# Shaping a minibinder for a Gordonia START domain protein

The starting design is a 65-residue minibinder that rests two helices and an aromatic tail against a largely hydrophobic surface. Its target is the coenzyme Q-binding protein COQ10 START domain-containing protein from Gordonia. All structures and binding effects here are computed, not measured.

Target sequence: MIHEKYQLAVPAAPEVALAILKDVEGMDAWLRPHLPRWPKITASTWVVERTDDGDPLLVAAKTSALGISDETLTAYRWTPDGVTTTLRSSRVLRSSQSTYAIEETAAGTSLMRVEVSADVKIRLPRILERRMESVQRDFATALQRAFVAEAERRRRR

Starting binder: SNPFADFFADAIRFAIKYEYRKENGEEDDEDEFELDDDDFSGLEVLKALVLIFLAFIANYFFFFS

Predicted structure:
Amino acid sequence: MIHEKYQLAVPAAPEVALAILKDVEGMDAWLRPHLPRWPKITASTWVVERTDDGDPLLVAAKTSALGISDETLTAYRWTPDGVTTTLRSSRVLRSSQSTYAIEETAAGTSLMRVEVSADVKIRLPRILERRMESVQRDFATALQRAFVAEAERRRRR
Amino acid sequence: SNPFADFFADAIRFAIKYEYRKENGEEDDEDEFELDDDDFSGLEVLKALVLIFLAFIANYFFFFS
Repeated sequence: MIHEKYQLAVPAAPEVALAILKDVEGMDAWLRPHLPRWPKITASTWVVERTDDGDPLLVAAKTSALGISDETLTAYRWTPDGVTTTLRSSRVLRSSQSTYAIEETAAGTSLMRVEVSADVKIRLPRILERRMESVQRDFATALQRAFVAEAERRRRR
Repeated sequence: SNPFADFFADAIRFAIKYEYRKENGEEDDEDEFELDDDDFSGLEVLKALVLIFLAFIANYFFFFS
């Protein structure tokens, strides 16, 4: 059982933050520089279905490490200021949902509020649970830094 | 080393120790070991641990996708 809430100051307007979320296939490119070189974790995402407006509706992802891979299928429901995601299939997650809400804090800046819940099919041995807490912390930090860097990059265009 | 590498090193160690205990019929009441009533091999344990790691990483993708 995982339930997390956090928020991220984004140095770009809400529409820029939303555009990054919609560019699901570009995520590996802006995230990769912020991940460690080893272990090599690869991720590729592709859009299976789109809305009439061209936004991702159903997204597949394949993640891999040590020659072992996992595939997920996730449904997206867009709002003018965010997105809700619902996991449709995974080998190890029973269920997962997320909510992203973006609001403008000042001209050209925004705040993104994120809430995630997940239910894992398989429980980690306790010795590895402590390790995973460190992994989650470092990965979340890397994601937040990568997102901010990508927002800055798009803002300058 | 980084937390990602540390997790994998500990996962490998856990799987090797799991297999050793099964092969030697450890009789000690060393606790653990609720995984062993499903009769997994050490390799299957390692695969499951890596899959759980990937699921946690994928769970964070939902934060930003």

The binder's first helix lies against target P36, W38, R131 and V135. Its second runs past target I68, L93 and M132, and its tail reaches target Y100 and F147.

Each candidate alters the parent sequence, the best design so far. Changed residues always belong to the binder, and the residues they touch to the target.

## Candidate 1

Problem: In the second helix, L51 touches I68, D70 and R91, while A58 has no steady partner. What do L51→Q and A58→Y do?

Solution: Computed binding goes up, and both changes are kept. The pose shifts, with Q51 hydrogen-bonding to the S69 backbone and Y58 meeting I41, A43 and T63. Glutamine may suit its polar surroundings, and tyrosine may fill unused space.

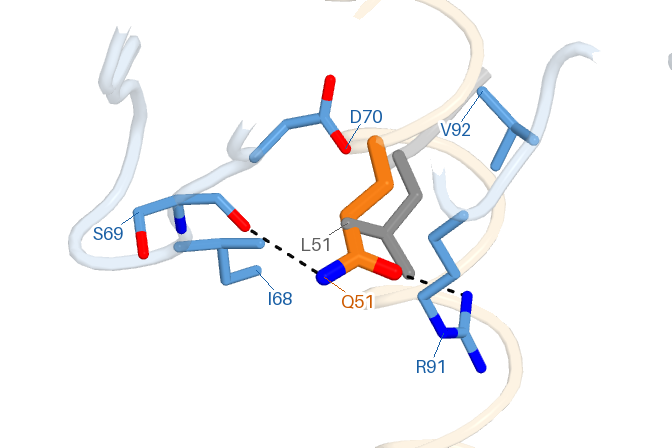
L51→Q near target I68, S69, D70 and R91, with the old side chain gray, the new orange and target residues blue. The close-ups each come from a single predicted structure, whose polar contacts are dashed; some don't hold up in repeat predictions, and the text doesn't count them.

## Candidate 2

Problem: F8 touches P39, A65 and L66; F33 touches I122 and P125; K47 meets I68; S65 grazes Y6 and R137. How do F8→S, F33→Y, K47→I and S65→I fare?

Solution: The candidate is far inferior by the score and is dropped. It cannot be placed reliably, so contacts offer no explanation. Losing hydrophobic bulk at position 8 is one possibility.

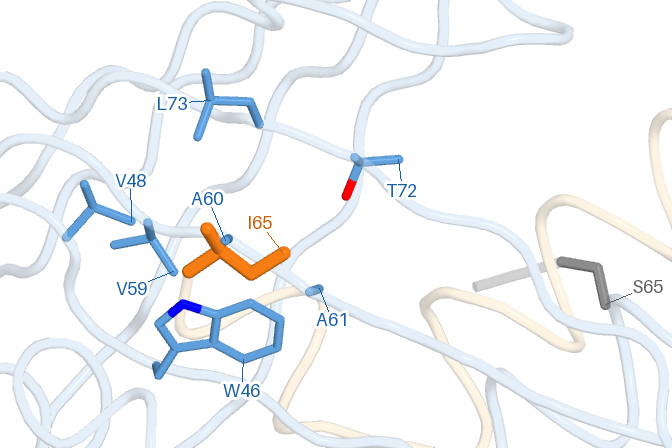
S65→I, overlaid on the parent's pose, near target W46, V59 and T72.

## Candidate 3

Problem: In the tail, F62 contacts M112, V114 and L143, and F64 contacts Y6. What follows from F62→W and F64→I?

Solution: Computed binding is about level, so the parent sequence stays. W62 meets Q136 instead, and I64 has no steady partner, suggesting an adaptable tail.

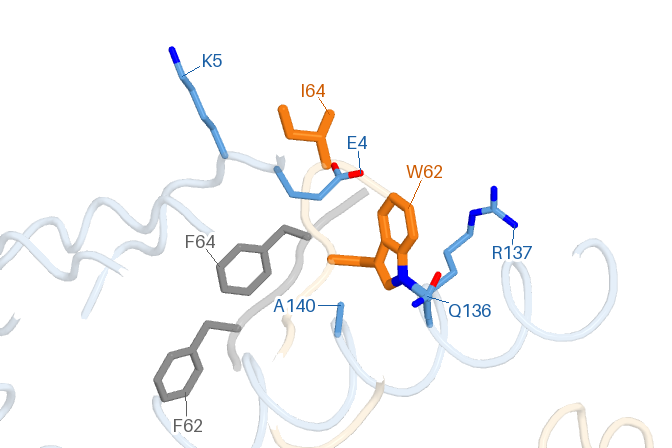
F62→W and F64→I near target Q136, R137 and A140, with the old binder overlaid on the new pose.

## Candidate 4

Problem: F8 in the first helix covers P39, A65 and L66, and loop residue F33 covers I122 and P125. What about F8→L with F33→V?

Solution: The score hardly moves, and neither is kept. L8 retains L66 and V33 retains P125, so smaller hydrophobic side chains appear sufficient.

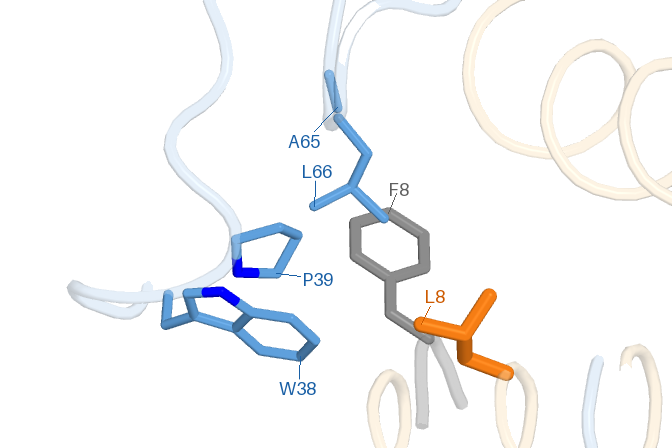
F8→L beside target W38, P39, A65 and L66.

## Candidate 5

Problem: F4 nestles among P36, P39, I41, V135, D138 and F139, while L49 touches P125 and L128. How does binding respond to F4→M and L49→V?

Solution: The pair is predicted to weaken binding and is discarded. M4 reaches only L35, P36 and F139, V49 switches to L124, and binder N2 loses its hydrogen bond to target W38. The smaller side chains probably fill these hydrophobic sites less well.

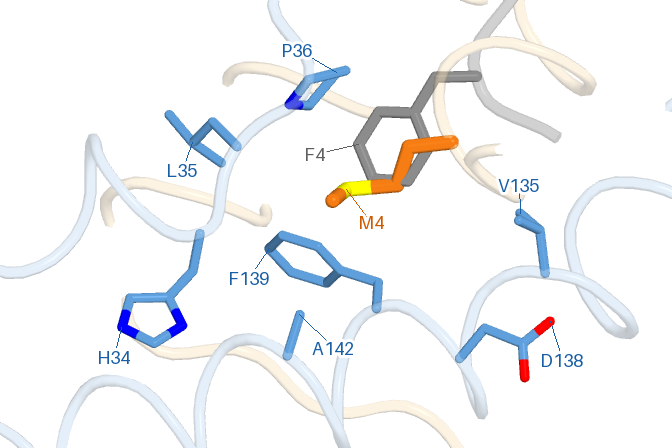
F4→M among target L35, P36, V135 and F139.

## Candidate 6

Problem: F7 contacts L124, L128, R131 and M132; F8 contacts P39, A65 and L66; V50 meets A65 and I68; F64 meets Y6. What comes of F7→M, F8→L, V50→W and F64→L?

Solution: Computed binding falls sharply, and the parent sequence stands. M7 loses L124 and L128, while W50 reaches P39 and L66 and L8 moves to W38. Since candidate 4 tolerates L8, the lost F7 ring or crowding by tryptophan seems a likelier cause.

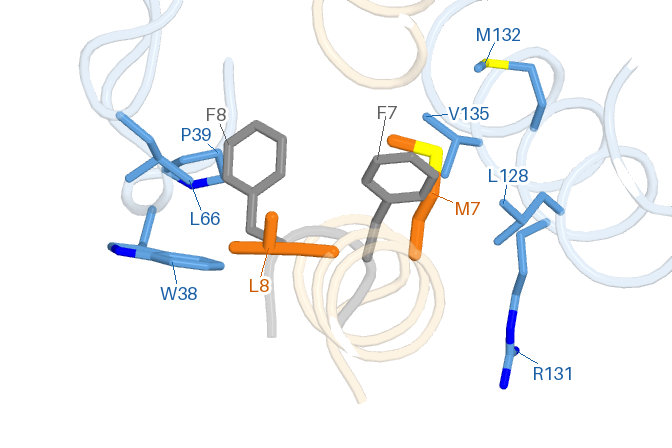
F7→M and F8→L near target W38, L66, R131 and M132.

## Candidate 7

Problem: A55 in the second helix touches L93, and F64 touches Y6. What is the effect of A55→L and F64→Y?

Solution: Computed binding goes down, so neither is kept. L55 adds V92 and Y64 moves to R137, but binder L49 loses target P125 and binder N59 loses target L93. Extra bulk at 55 may nudge the helix away.

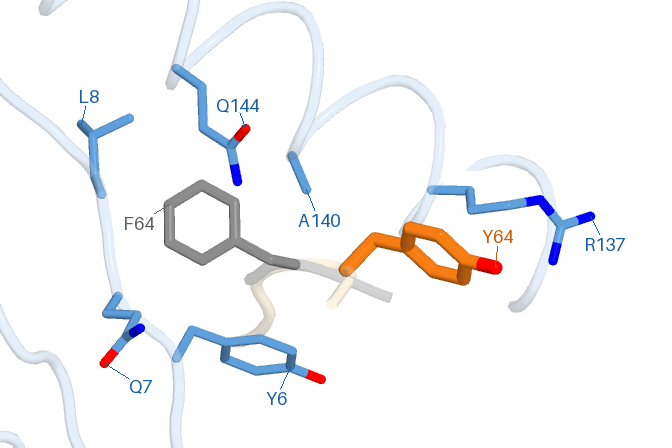
F64→Y near target Y6, R137 and A140.

## Candidate 8

Problem: In the second helix, A48 lacks a steady partner, and F56 touches V120 and M132. How do A48→L and F56→M compare?

Solution: They are predicted to strengthen binding and join the parent sequence. L48 reaches I122, while M56 keeps M132. The added hydrophobic contact plausibly outweighs the loss of V120, though neither change is tested alone.

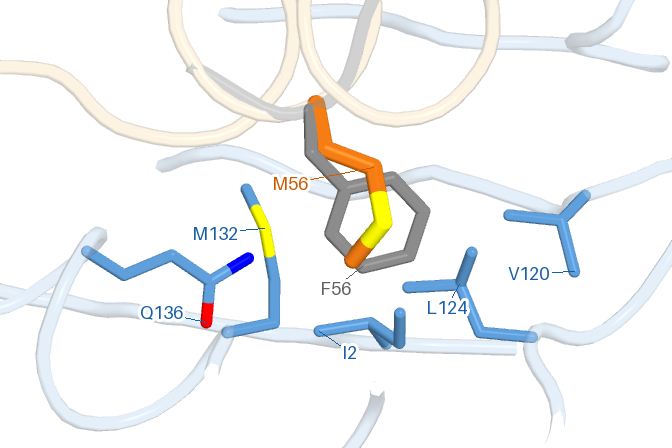
F56→M near target I2, V120 and M132.

## Candidate 9

Problem: M56 touches M132, and tail residue F63 touches Y6, L8, M112, L143 and Q144. What happens with M56→L and F63→I?

Solution: Predicted binding is essentially unchanged, and the parent sequence stays. L56 adds I2, while I63 keeps only Y6. Gains and losses may cancel.

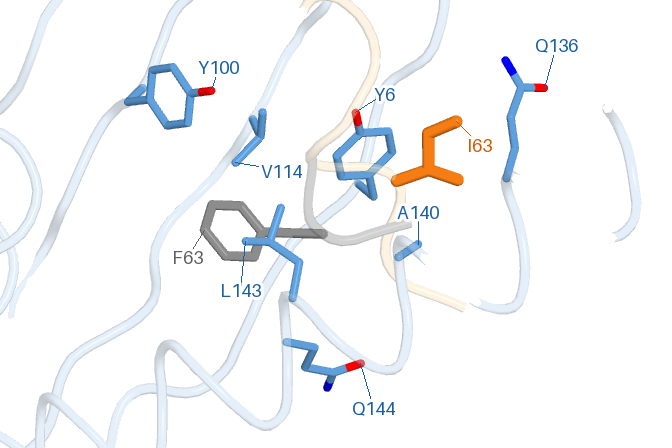
F63→I near target Y6, L143 and Q144.

## Candidate 10

Problem: K47 touches I68 near the like-charged R91; L49 touches P125 and L128; N59 meets L93 and S96; Y60 meets I2, E4 and Q136. What do K47→Q, L49→F, N59→H and Y60→V do?

Solution: This candidate is superior by the score, and all four carry forward. Q47 keeps I68, and F49 adds L124. H59 hydrogen-bonds to T72 and reaches L87, while V60 sits against I2, L93 and A118. Less charge repulsion and fuller packing along the second helix may both contribute.

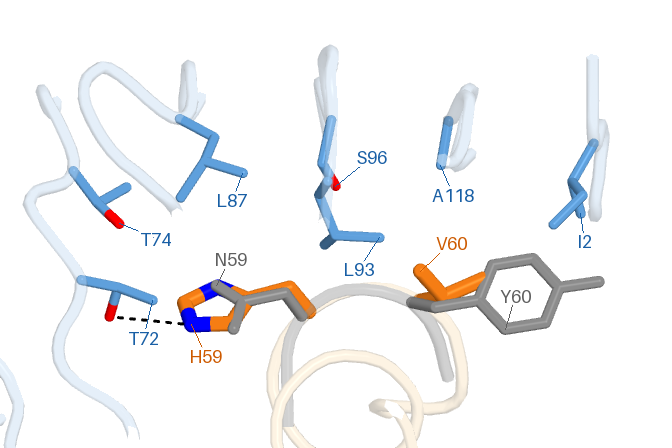
N59→H and Y60→V among target I2, T72, L87, L93 and A118.

## Candidate 11

Problem: F14 in the first helix rests on P125, and loop residue D37 has no steady partner. What follows from F14→Y and D37→E?

Solution: Computed binding holds about steady, and neither is adopted. Y14 still rests on P125 and E37 remains free, as seems natural for conservative changes.

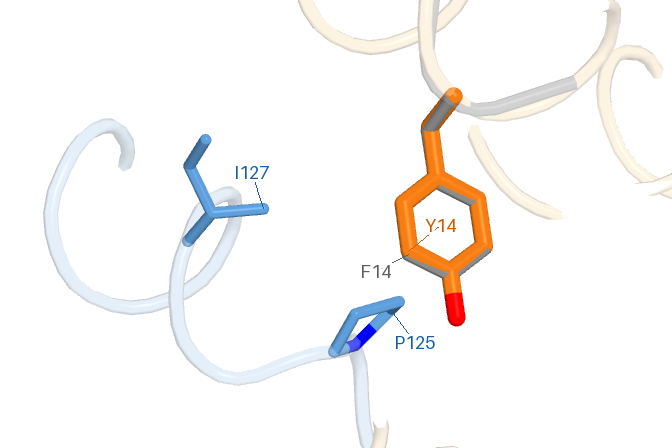
F14→Y beside target P125 and I127.

## Candidate 12

Problem: A5 touches W38, E30 grazes R126, F33 touches P125, and F61 meets M132 and Q136. How do A5→I, E30→D, F33→V and F61→M fare?

Solution: The set is inferior by the score and is dropped. I5 keeps W38 and M61 adds F139, but D30 and V33 make little or no contact. Binder F4 loses target L35, and binder Y58 loses target I41 and A43, so the cost may be indirect.

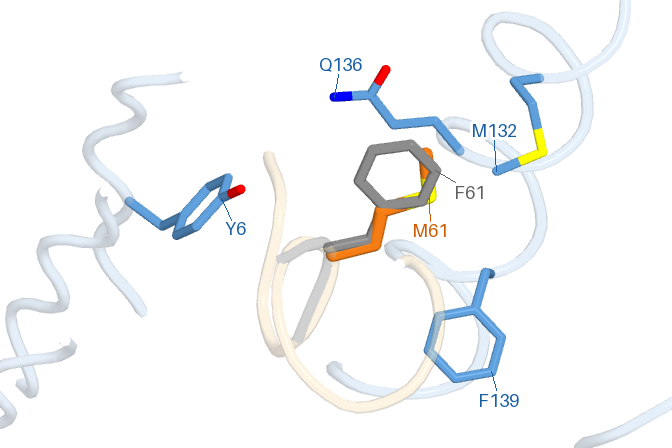
F61→M near target M132, Q136 and F139.

## Candidate 13

Problem: F8 covers P39, A65 and L66; F14 touches P125; A55 touches L93; F63 occupies a pocket including Y6, Y100, M112 and F147. What about F8→L, F14→I, A55→K and F63→L?

Solution: Together they are predicted to weaken binding, and the parent sequence stands. K55 forms a salt bridge with D70 and I14 adds L128, but L8 loses A65 and L63 loses Y6, M112 and V114. Crowding at 55 or a less filled tail pocket could outweigh the charge pairing.

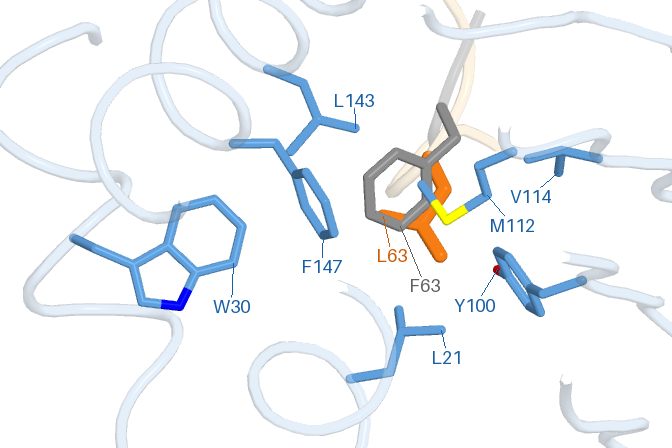
F63→L among target Y100, M112, L143 and F147.

## Candidate 14

Problem: A11 touches L128; F49 covers L124, P125 and L128; Q51 hydrogen-bonds to S69 and R91; I57 touches I41 and F139. What comes of A11→L, F49→L, Q51→L and I57→A?

Solution: Computed binding drops steeply, and none is kept. L11 only grazes L128, L49 retains just L128, L51 cannot make those hydrogen bonds, and A57 loses I41. Losses along the second helix probably add up.

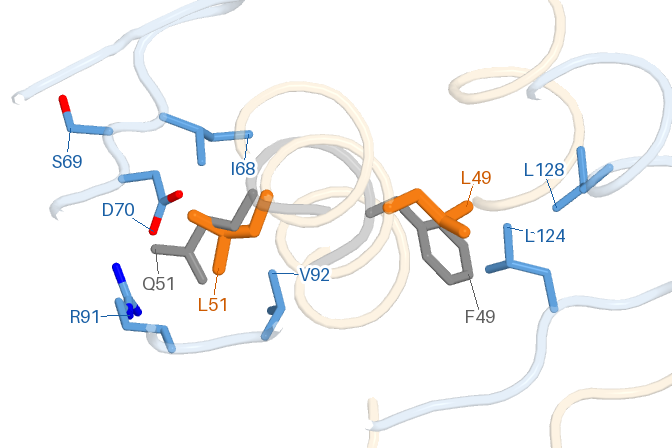
Q51→L and F49→L near target S69, R91, L124 and L128.

## Candidate 15

Problem: P3 in the first helix touches S134, V135 and D138, and F61 touches M132 and Q136. How does binding respond to P3→S and F61→G?

Solution: The prediction is about the same, so the parent sequence stays. S3 hydrogen-bonds to D138, while G61 has no steady contact. The ring may be dispensable, or its loss offset.

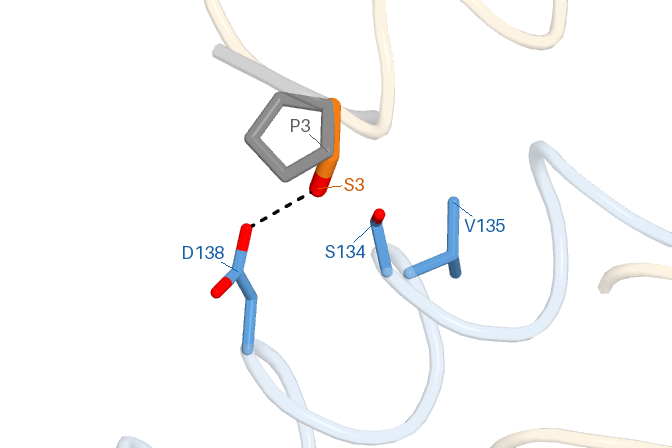
P3→S beside target S134, V135 and D138.

## Candidate 16

Problem: M56 touches I2 and M132; Y58 touches M27, I41, A43 and T63; F61 meets M132 and Q136; S65 grazes Y6, Q7 and Q144. What do M56→L, Y58→F, F61→G and S65→N do?

Solution: The candidate roughly ties by the score and is not adopted. L56 keeps M132, while G61 and N65 only brush the target. F58 keeps tyrosine's partners and adds F139, suggesting that the ring matters more than the hydroxyl.

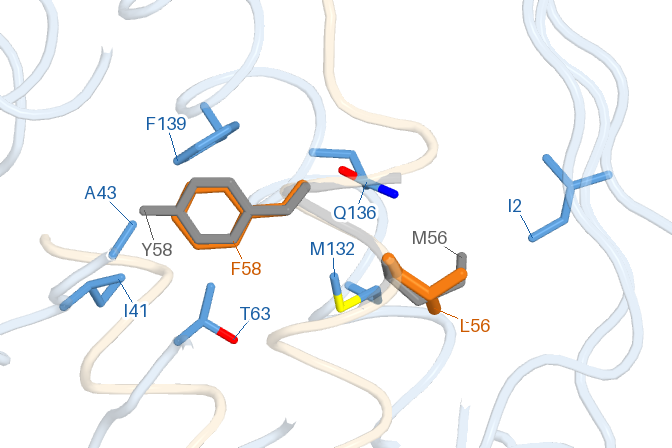
Y58→F and M56→L near target I41, T63, M132 and F139.

## What the target wants

The best design is candidate 10, far superior to the start by the score. It carries K47→Q, A48→L, L49→F, L51→Q, F56→M, A58→Y, N59→H and Y60→V.

Final binder: SNPFADFFADAIRFAIKYEYRKENGEEDDEDEFELDDDDFSGLEVLQLFVQIFLAMIYHVFFFFS

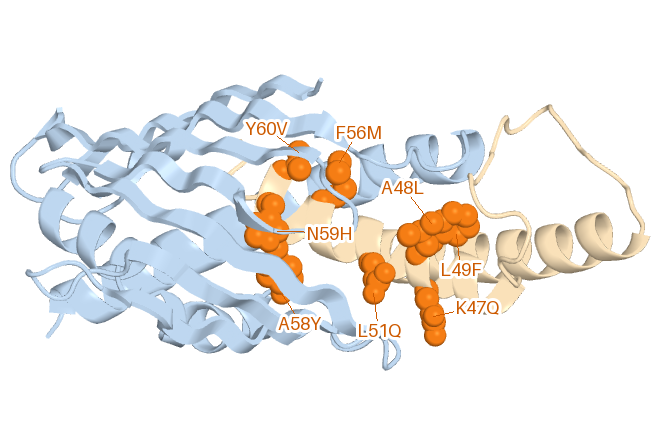
The final complex, with the target pale blue, the binder pale orange and changed side chains as orange spheres.

Because changes always come in groups, individual preferences are inferences. The predictions favor broad hydrophobic coverage: binder rings at 4, 7 and 49 against the target's P36 loop and the stretch from L124 to F139, and another at 58 against target I41 and T63. Aliphatic side chains suit binder positions 48, 57 and 60.

They also favor polar groups with nearby partners, namely binder Q51 by target S69 and R91 and binder H59 by target T72, along with an uncharged residue at 47. Binder positions 14, 33 and 37 and much of the tail appear more forgiving.

The predictions argue against shrinking binder residues 4, 7, 49 or 57, enlarging 50 or 55, and possibly making 8 small and polar.